# Side-chain swaps in a minibinder against a Desulfatibacillum MarR family regulator

The target is a MarR family DNA-binding transcriptional regulator from Desulfatibacillum.

Target sequence: MHSEEVLEQARFIFSSVVMMRDLMFRAQRKSAWFAKRSGLESLTLPQMHAVFAVQARGEVTISQLAEALDVSPPSVSVMVDRLVEKGVLQRRHCKEDRRRVMVCMSPKIDGAMKEFEDTGLSVFAGIVEKIGPETSRKWVEVFEEIRKSLDDGDLVGWEKIFKTQMERRGSRRYAGGRAKSGDADS

Starting binder sequence: RMEVLNQLALLLAKTSRGNPSFYFYAMFYALDAVFQGDEEARRKLEEYFDSMGYGEEFRRIMDELQ

The two are predicted to dock like this:
Amino acid sequence: MHSEEVLEQARFIFSSVVMMRDLMFRAQRKSAWFAKRSGLESLTLPQMHAVFAVQARGEVTISQLAEALDVSPPSVSVMVDRLVEKGVLQRRHCKEDRRRVMVCMSPKIDGAMKEFEDTGLSVFAGIVEKIGPETSRKWVEVFEEIRKSLDDGDLVGWEKIFKTQMERRGSRRYAGGRAKSGDADS
Amino acid sequence: RMEVLNQLALLLAKTSRGNPSFYFYAMFYALDAVFQGDEEARRKLEEYFDSMGYGEEFRRIMDELQ
């Protein structure tokens, strides 16, 4: 059972997430237009994930990209081949170390990808300017703590919290000898 | 509809690997699929979640919309 204060804070945070969704919806209408205008509409979401991962890093090896996407290096290599064939990504050899092959954004779409990212940032930059640096610093601190919680905790715990309201089957209770936890019943 | 969107947001958070630009890009396909009934958006999401091993969960979530 959650205290009234916890529920009040949770409702406020939830409504704020909805407001953020609406702000990003406006930005993403521009982004959907961006994908269509840039000829990227045909890319699958996994391919777009890879494209955004490359943009975030500038240049990456296949191993770095595979780690960023949590996908096997062979699978990433095949995906990169496809994206190079489409003119979205390109491969370069490092001038000093020719054994290294780097993946980077094709010049053809680099400017457009930067514009997409800048659009999203401008929304938040506007908010930061209005609320001031001190309040913004607290906002950053809050998200840093949330990020640490996700890194240390497991996403299954977050998923379980979301689904508890619908179904409470203890059917997959741990069969191990120490599965009793009285606190899990509350 | 909000509940379905929240479940999709969770799946995207689990699979976007902390890339905010991709998360928001994909989240707008979720908005289109849920609030606009956009079949192409749903198809792109289904393909994505299938590739991540969450295809059945995605379909279960979307079935709540009918």
């Amino acid at each position: 059972m959650h205290s009234e204060e916890v529920l009040e804070q949770a409702r406020f945070i939830f409504s704020s997430v909805v407001m953020m969704r609406d702000l990003m919806f406006r930005a993403q209408r521009k982004s959907a237009w961006f994908a269509k205008r840039s000829g990227l509409e045909s890319l699958t979401l996994p391919q777009m994930h890879a494209v955004f991962a490359v943009q975030a890093r500038g240049e990456v090896t296949i191993s770095q990209l595979a780690e960023a996407l949590d996908v096997s290096p062979p699978s990433v290599s095949v995906m990169v081949d496809r994206l190079v064939e489409k003119g979205v990504l390109q491969r370069r050899h490092c001038k000093e170390d020719r054994r290294r092959v780097m993946v980077c954004m094709s010049p053809k779409i680099d400017g457009a990808m930067k514009e997409f990212e800048d659009t999203g940032l401008s929304v938040f930059a506007g908010i930061v300017e209005k609320i001031g640096p001190e309040t913004s610093r607290k906002w950053v601190e809050v998200f840093e703590e949330i990020r640490k919680s996700l890194d240390d905790g497991d996403l299954v715990g977050w998923e379980k919290i979301f689904k508890t309201q619908m179904e409470r089957r203890g059917s997959r209770r741990y069969a191990g000898g120490r599965a009793k936890s009285g606190d899990a019943d509350s | 509809r909000m509940e379905v969107l929240n479940q999709l947001a969770l799946l995207l958070a689990k699979t976007s690997r902390g890339n905010p630009s991709f998360y928001f890009y994909a989240m707008f396909y979720a908005l289109d699929a849920v609030f606009q009934g956009d079949e192409e958006a749903r198809r792109k999401l289904e393909e994505y979640f299938d590739s991540m091993g969450y295809g059945e969960e995605f379909r279960r979530i979307m079935d709540e919309l009918q």

All structures and binding effects described here are predicted by computation, and none is measured in the laboratory.

1. The first variant makes two swaps in the binder's first helix, Q7->F and S16->N. Q7 has no stable partner, while the S16 backbone hydrogen-bonds to target H49. Predicted binding after these swaps is much weaker, and the starting design remains the current lead. No reliable pose emerges, so the contacts cannot show which swap is responsible.

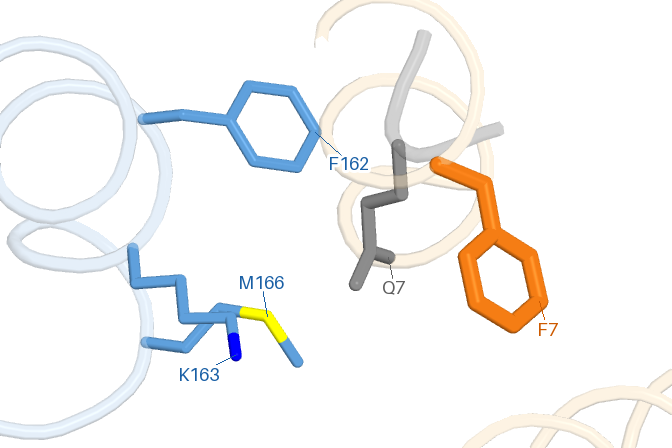
Q7->F overlaid on the earlier pose, with the old side chain in gray, the new one in orange, and target F162, K163 and M166 in blue. In every panel, a dashed line is a polar contact in that particular model; only those that persist from model to model count as bonds in the text.

2. L31->E replaces a leucine in the binder's second helix that rests against target F25. Against the current lead, the advantage in predicted binding goes to the variant. The pose shifts, and E31 keeps the F25 contact while forming a salt bridge with target R29. Glutamate probably suits this spot because its carbon stem can meet the ring while its charged tip reaches the arginine. The swap is carried forward.

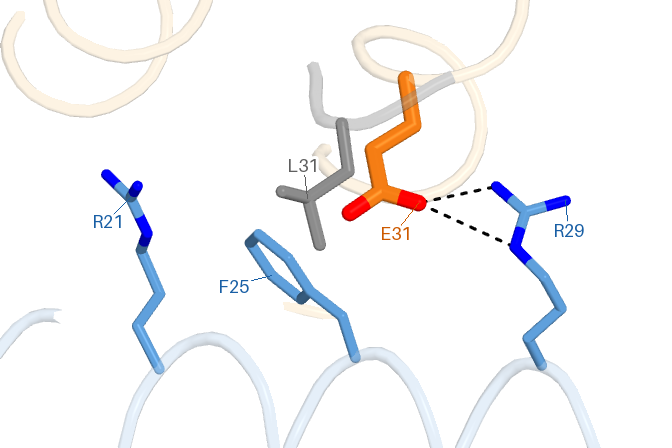
L31->E beside target R21, F25 and R29.

3. Y25->E changes a second-helix tyrosine that lies against target L45, M48, F52 and F116. For this binder, the swap is predicted to hinder binding severely, and it is dropped. The variant cannot be placed with confidence. The likely cause is the loss of a large ring, together with the cost of putting a charge among nonpolar side chains.

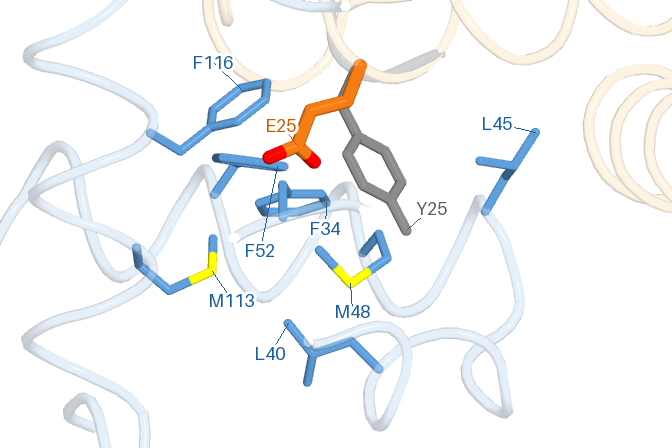
Y25->E overlaid on the earlier pose, among target L45, M48, F52 and F116.

4. F24->M and F28->G remove two rings from the second helix. Binder F24 touches target M24 and F25, and binder F28 touches target R29. With both swaps, binding is expected to increase relative to the current lead. The new residues make only glancing contacts, but the binder shifts so that its L5 meets target F25, and its Y25 gains both packing and a backbone hydrogen bond with target S31. Less bulk may let the helix seat better, though neither swap can be credited alone. Both join E31 in the current lead.

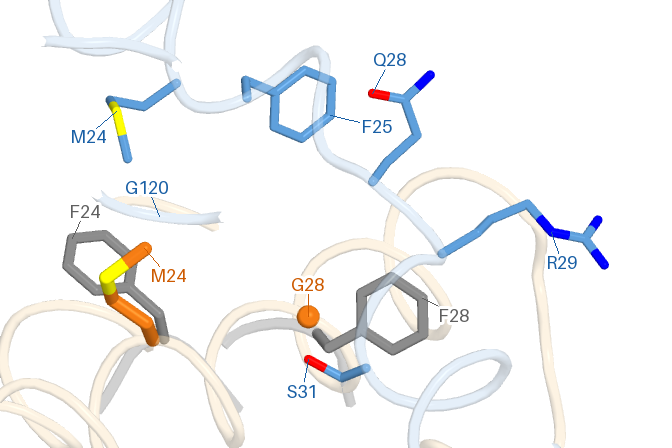
F24->M and F28->G with target M24, F25, R29 and S31.

5. F22->D and D32->S both fall in the second helix. Binder F22 nestles among target L45, M48, H49 and F52, whereas D32 only grazes target R29 and A32. With these swaps, the binder is predicted to hold the target far less firmly, so the lead is unchanged. There is no dependable pose. A short, charged aspartate in the ring's largely nonpolar site is the likelier cause.

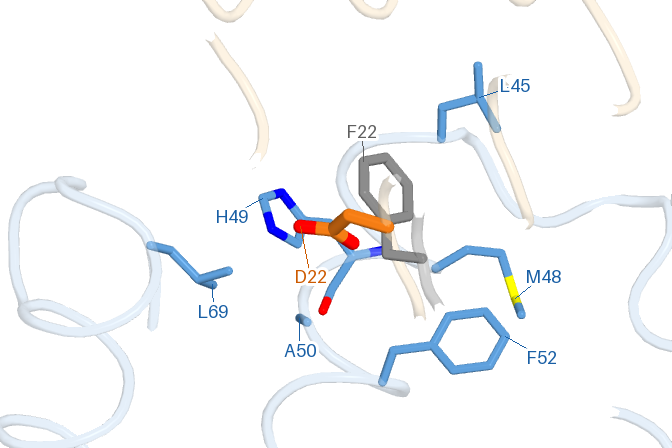
F22->D overlaid on the earlier pose, among target L45, M48, H49 and F52.

6. G28->H is paired with E47->T. Binder G28 lightly brushes target S31, and E47, in the third helix, contacts target T44. The variant's predicted effect is to reduce binding relative to the current lead, and it is set aside. H28 reaches target F25, Q28, R29 and F116, and binder D32 gains a salt bridge with that same R29. However, T47 has no lasting partner, and the shifted pose separates binder L5 from target F25 and binder Y25 from target S31. Renewed bulk at position 28 may undo the earlier seating, though the lost T44 contact could also matter.

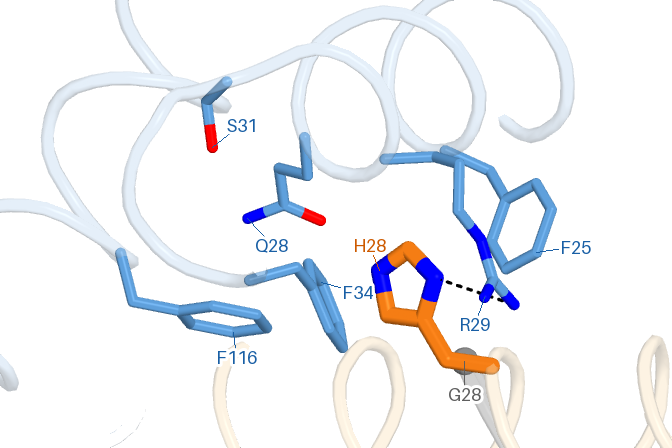
G28->H with target F25, Q28, R29, S31 and F116.

7. F22->N and E47->D alter the binder ring that sits among target L45, M48, H49 and F52 and the glutamate beside target T44. Computed binding after these swaps is much weaker than the current lead's, and neither is kept. No trustworthy pose is found. Asparagine is uncharged, so if position 22 is responsible, losing the ring probably matters even without an added charge.

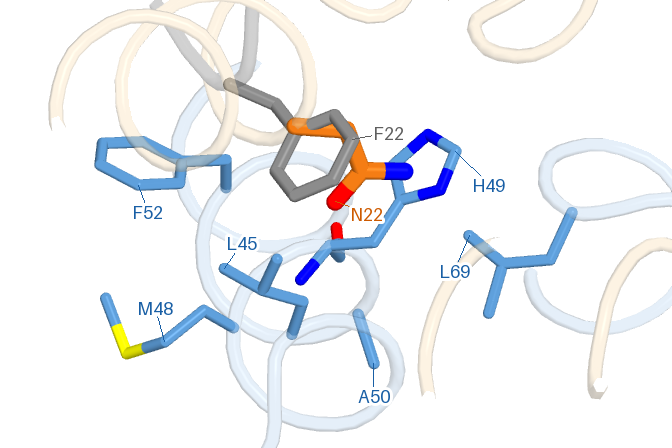
F22->N overlaid on the earlier pose, near target M48, H49, F52 and L69.

8. Y29->I replaces a second-helix tyrosine that contacts target S31, A32 and L45. In predicted binding, the variant and the current lead roughly tie, and Y29 stays. I29 retains only the S31 contact, while a shift in pose lets the backbone of binder M24 hydrogen-bond to target Q28. That gain may offset the lost packing, or the ring may simply contribute little.

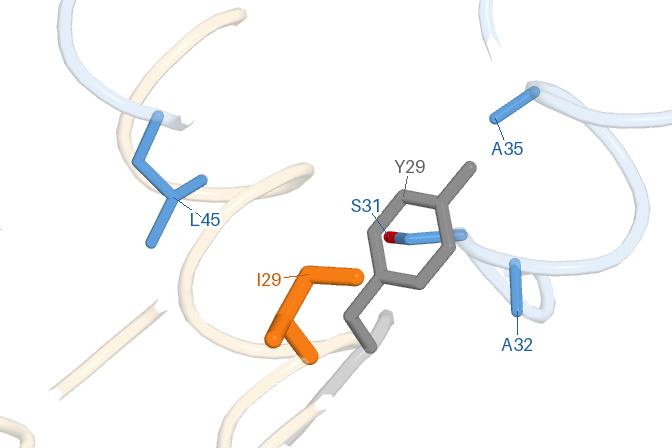
Y29->I with target S31, A32, A35 and L45.

9. E31->Y comes with Y48->E. In the current lead, binder E31 only skims target F25 and Q28, while Y48, in the third helix, leans on target L45 and P46. The pair is predicted to hinder binding greatly and is discarded. The complex has no reliable pose. A charge facing leucine and proline is a plausible cause, but the added bulk at position 31 cannot be excluded.

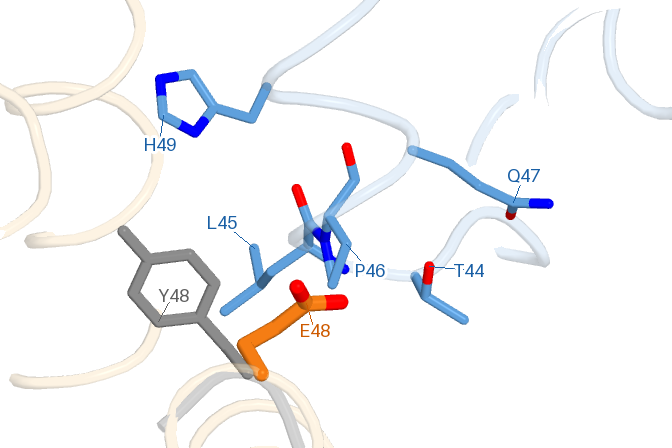
Y48->E overlaid on the earlier pose, near target T44, L45 and P46.

10. M2->K and N19->V change the first helix and the loop after it. Binder M2 makes marginal contact with target R21, and N19 lies against target F52 and hydrogen-bonds to its backbone. Binding is expected to stay about level with the current lead, which is retained. K2 finds no stable partner, and V19 touches target H49, F52 and A53. The wider packing may compensate for the missing hydrogen bond.

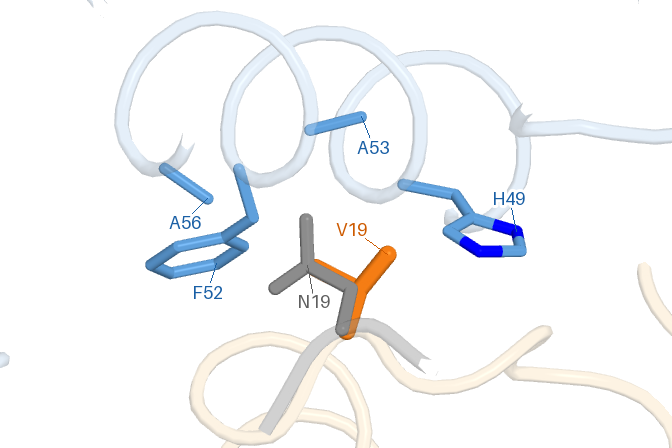
N19->V with target H49, F52, A53 and A56.

11. F22->N is now combined with Y29->I. Binder F22 contacts target L45, M48, H49 and F52, and binder Y29 contacts target S31, A32 and L45. The modelled binder holds the target far less firmly than the current lead does, and the pair is dropped. Its placement is uncertain. Because Y29->I alone is roughly neutral, the loss points mainly to the small polar residue at position 22.

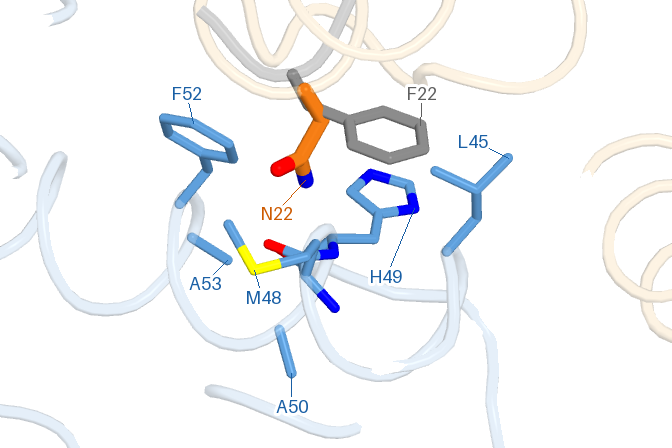
F22->N overlaid on the earlier pose, near target L45, H49, F52 and A53.

12. M52->R replaces a third-helix methionine that has no persistent contact with the target. What this does to predicted binding, relative to the current lead, is essentially nothing, and M52 stays. The pose shifts and R52 hydrogen-bonds to target H49. The new bond may do little more than replace bonds that both groups would otherwise make with water.

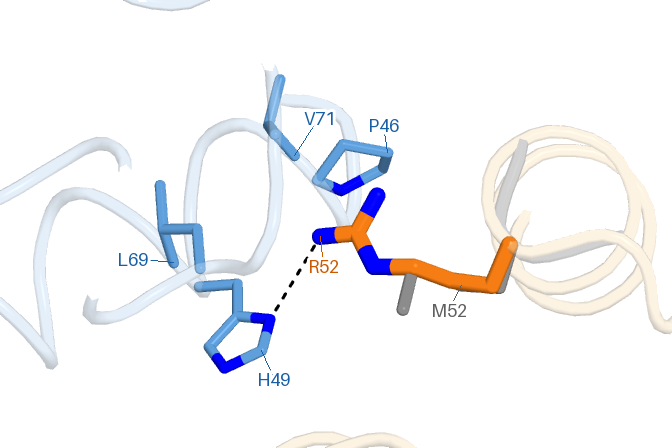
M52->R, with the old binder overlaid on the new pose, near target P46, H49, L69 and V71.

13. F35->L trims a second-helix residue that does not consistently touch the target. Predicted binding after the swap is about the same, so the current lead stands. Although the pose moves, L35 also lacks a regular partner, which suggests that this position lies outside the working interface.

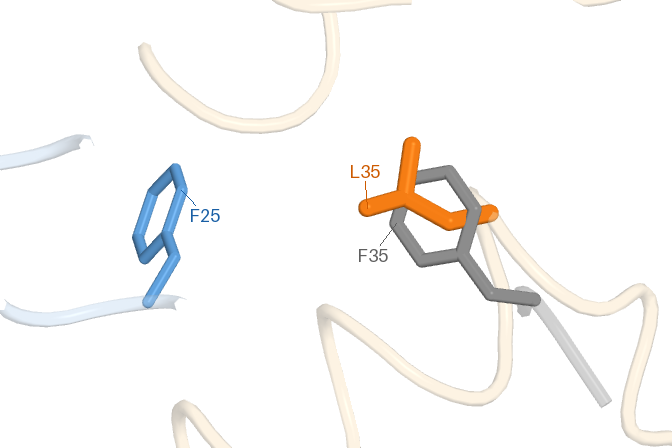
F35->L shown with target F25.

14. S16->Y accompanies Y25->V. The binder's S16 backbone bonds to target H49, while its Y25 spans target S31, F34, A35, L45, M48, F52 and F116. In predicted binding, the advantage goes to the current lead by a wide margin. Y16 preserves the backbone bond, but V25 reaches only F52 and F116, and the shifted binder's Y29 leaves target S31 and A32. Valine is probably too short to fill the tyrosine's site, although position 16 may contribute. Neither swap is kept.

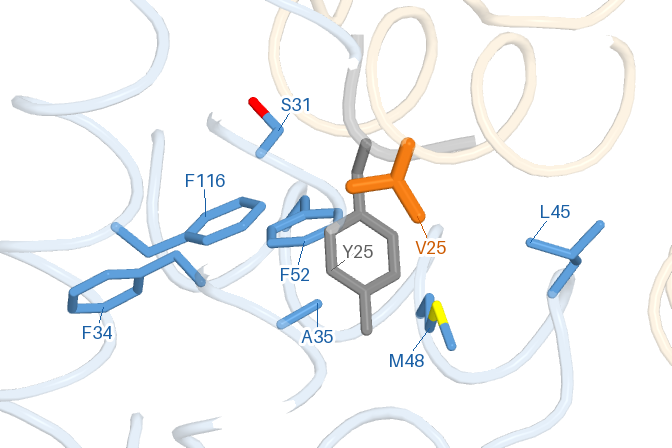
Y25->V among target S31, F34, A35, L45, M48, F52 and F116.

15. F22->L, on its own, puts a leucine in place of the binder ring surrounded by target L45, M48, H49 and F52. The swap is predicted to hinder binding severely, and the current lead keeps F22. L22 still touches H49 and F52 but loses L45 and M48. Binder R17 also loses its contact with target H49 and its hydrogen bond to the backbone of target E67. Being nonpolar is apparently not enough here, and the ring's reach and flat shape seem to matter.

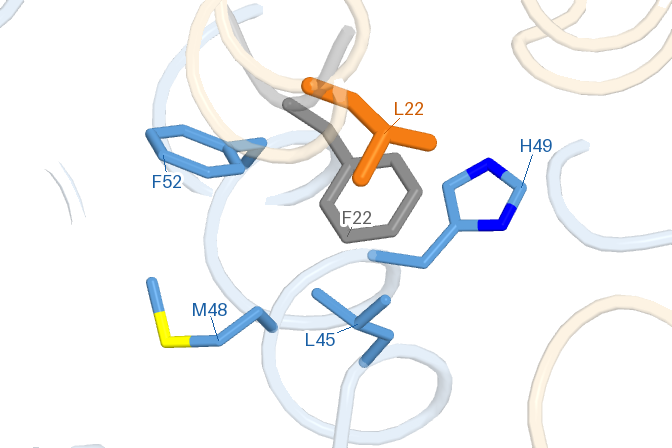
F22->L among target L45, M48, H49 and F52.

16. N6->T is paired with F22->I. Binder N6, in the first helix, hydrogen-bonds to target R21, and F22 occupies the site lined by target L45, M48, H49 and F52. Binding is expected to decrease sharply relative to the current lead, which stays in place. No credible pose results. Isoleucine probably fills the site poorly, as leucine does, but its effect cannot be separated from that of N6->T.

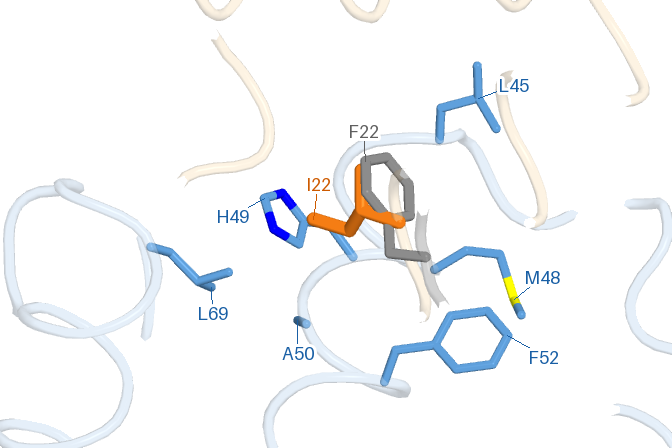
F22->I overlaid on the earlier pose, among target L45, M48, H49 and F52.

17. F22->Y and Y29->L add a hydroxyl to the binder ring facing target L45, M48, H49 and F52, and remove the ring facing target S31, A32 and L45. With these swaps, the binder is predicted to hold the target much less firmly, and the lead is unchanged. L29 keeps the old partners, but Y22 loses M48. As the pose shifts, binder K44 and E47 lose their packing against target L45 and T44, respectively. The hydroxyl may fit badly in a snug site, though F22->Y is not tested alone.

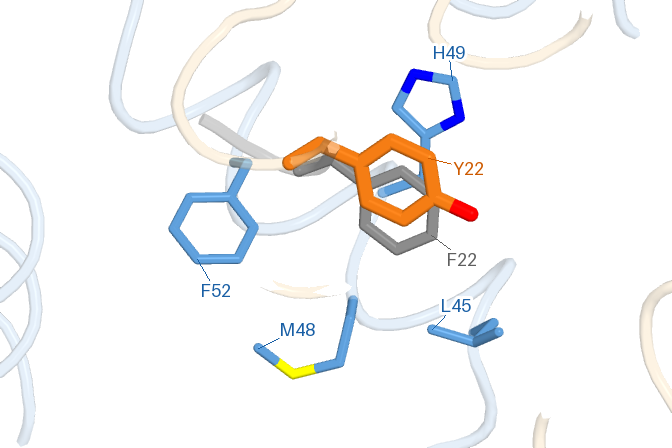
F22->Y among target L45, M48, H49 and F52.

18. Y25->I replaces the binder tyrosine that bonds through its backbone to target S31 and also contacts target F34, A35, L45, M48, F52 and F116. The predicted effect is to reduce binding greatly relative to the current lead, so Y25 stays. Like valine, isoleucine keeps only F52 and F116, and in the altered pose binder Y29 loses target S31 and A32. This single swap suggests that a compact, branched side chain cannot span the site.

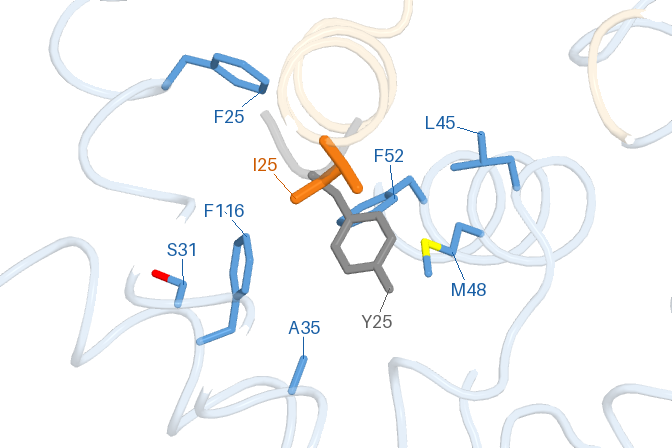
Y25->I with target S31, A35, L45, M48, F52 and F116.

The best design overall is variant 4, which carries F24->M, F28->G and L31->E. Its predicted binding is far better than the starting design's, and its interface is modelled with confidence.

Final binder sequence: RMEVLNQLALLLAKTSRGNPSFYMYAMGYAEDAVFQGDEEARRKLEEYFDSMGYGEEFRRIMDELQ

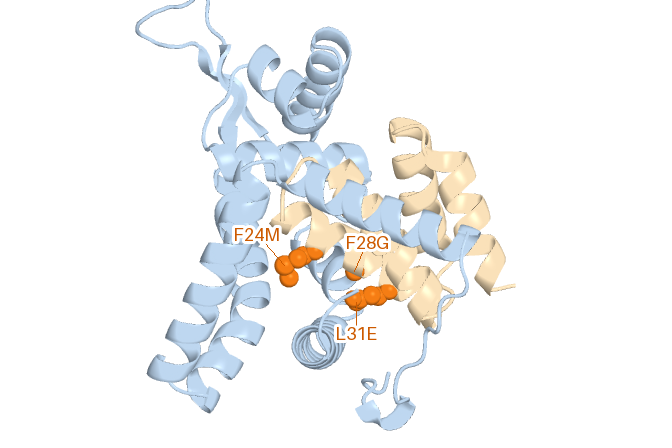
The whole final complex, with the target in pale blue, the binder in pale orange, and side chains that differ from the start as orange spheres.

The predictions favor a binder that sets two aromatic rings against the nonpolar surface around target L45, M48 and F52. Binder position 22 calls for phenylalanine: leucine alone is very costly, and every paired variant with aspartate, asparagine, isoleucine or tyrosine there also fares far worse. Position 25 calls for the reach of tyrosine, which glutamate and short, branched residues do not replace.

Around this core, binder Y48 covers target L45 and P46, E47 meets target T44, and N6, S16, R17, N19 and K44 supply hydrogen bonds. Their individual worth is not isolated, but variants that change N6, S16, E47 or Y48 alongside another residue all lose ground, so keeping them is the cautious choice.

Toward target M24 through S31, the predictions favor less bulk, with methionine at binder position 24 and glycine at 28 taken together. Glutamate is preferred to leucine at 31, although its salt bridge does not persist in the final pose. Binder positions 2, 19, 35 and 52 tolerate the swaps tried, and 29 accepts isoleucine, all without clear gain. The main things to avoid are shrinking either core ring, replacing it with a polar or charged group, and adding peripheral contacts at the expense of the seating of binder F22 and Y25.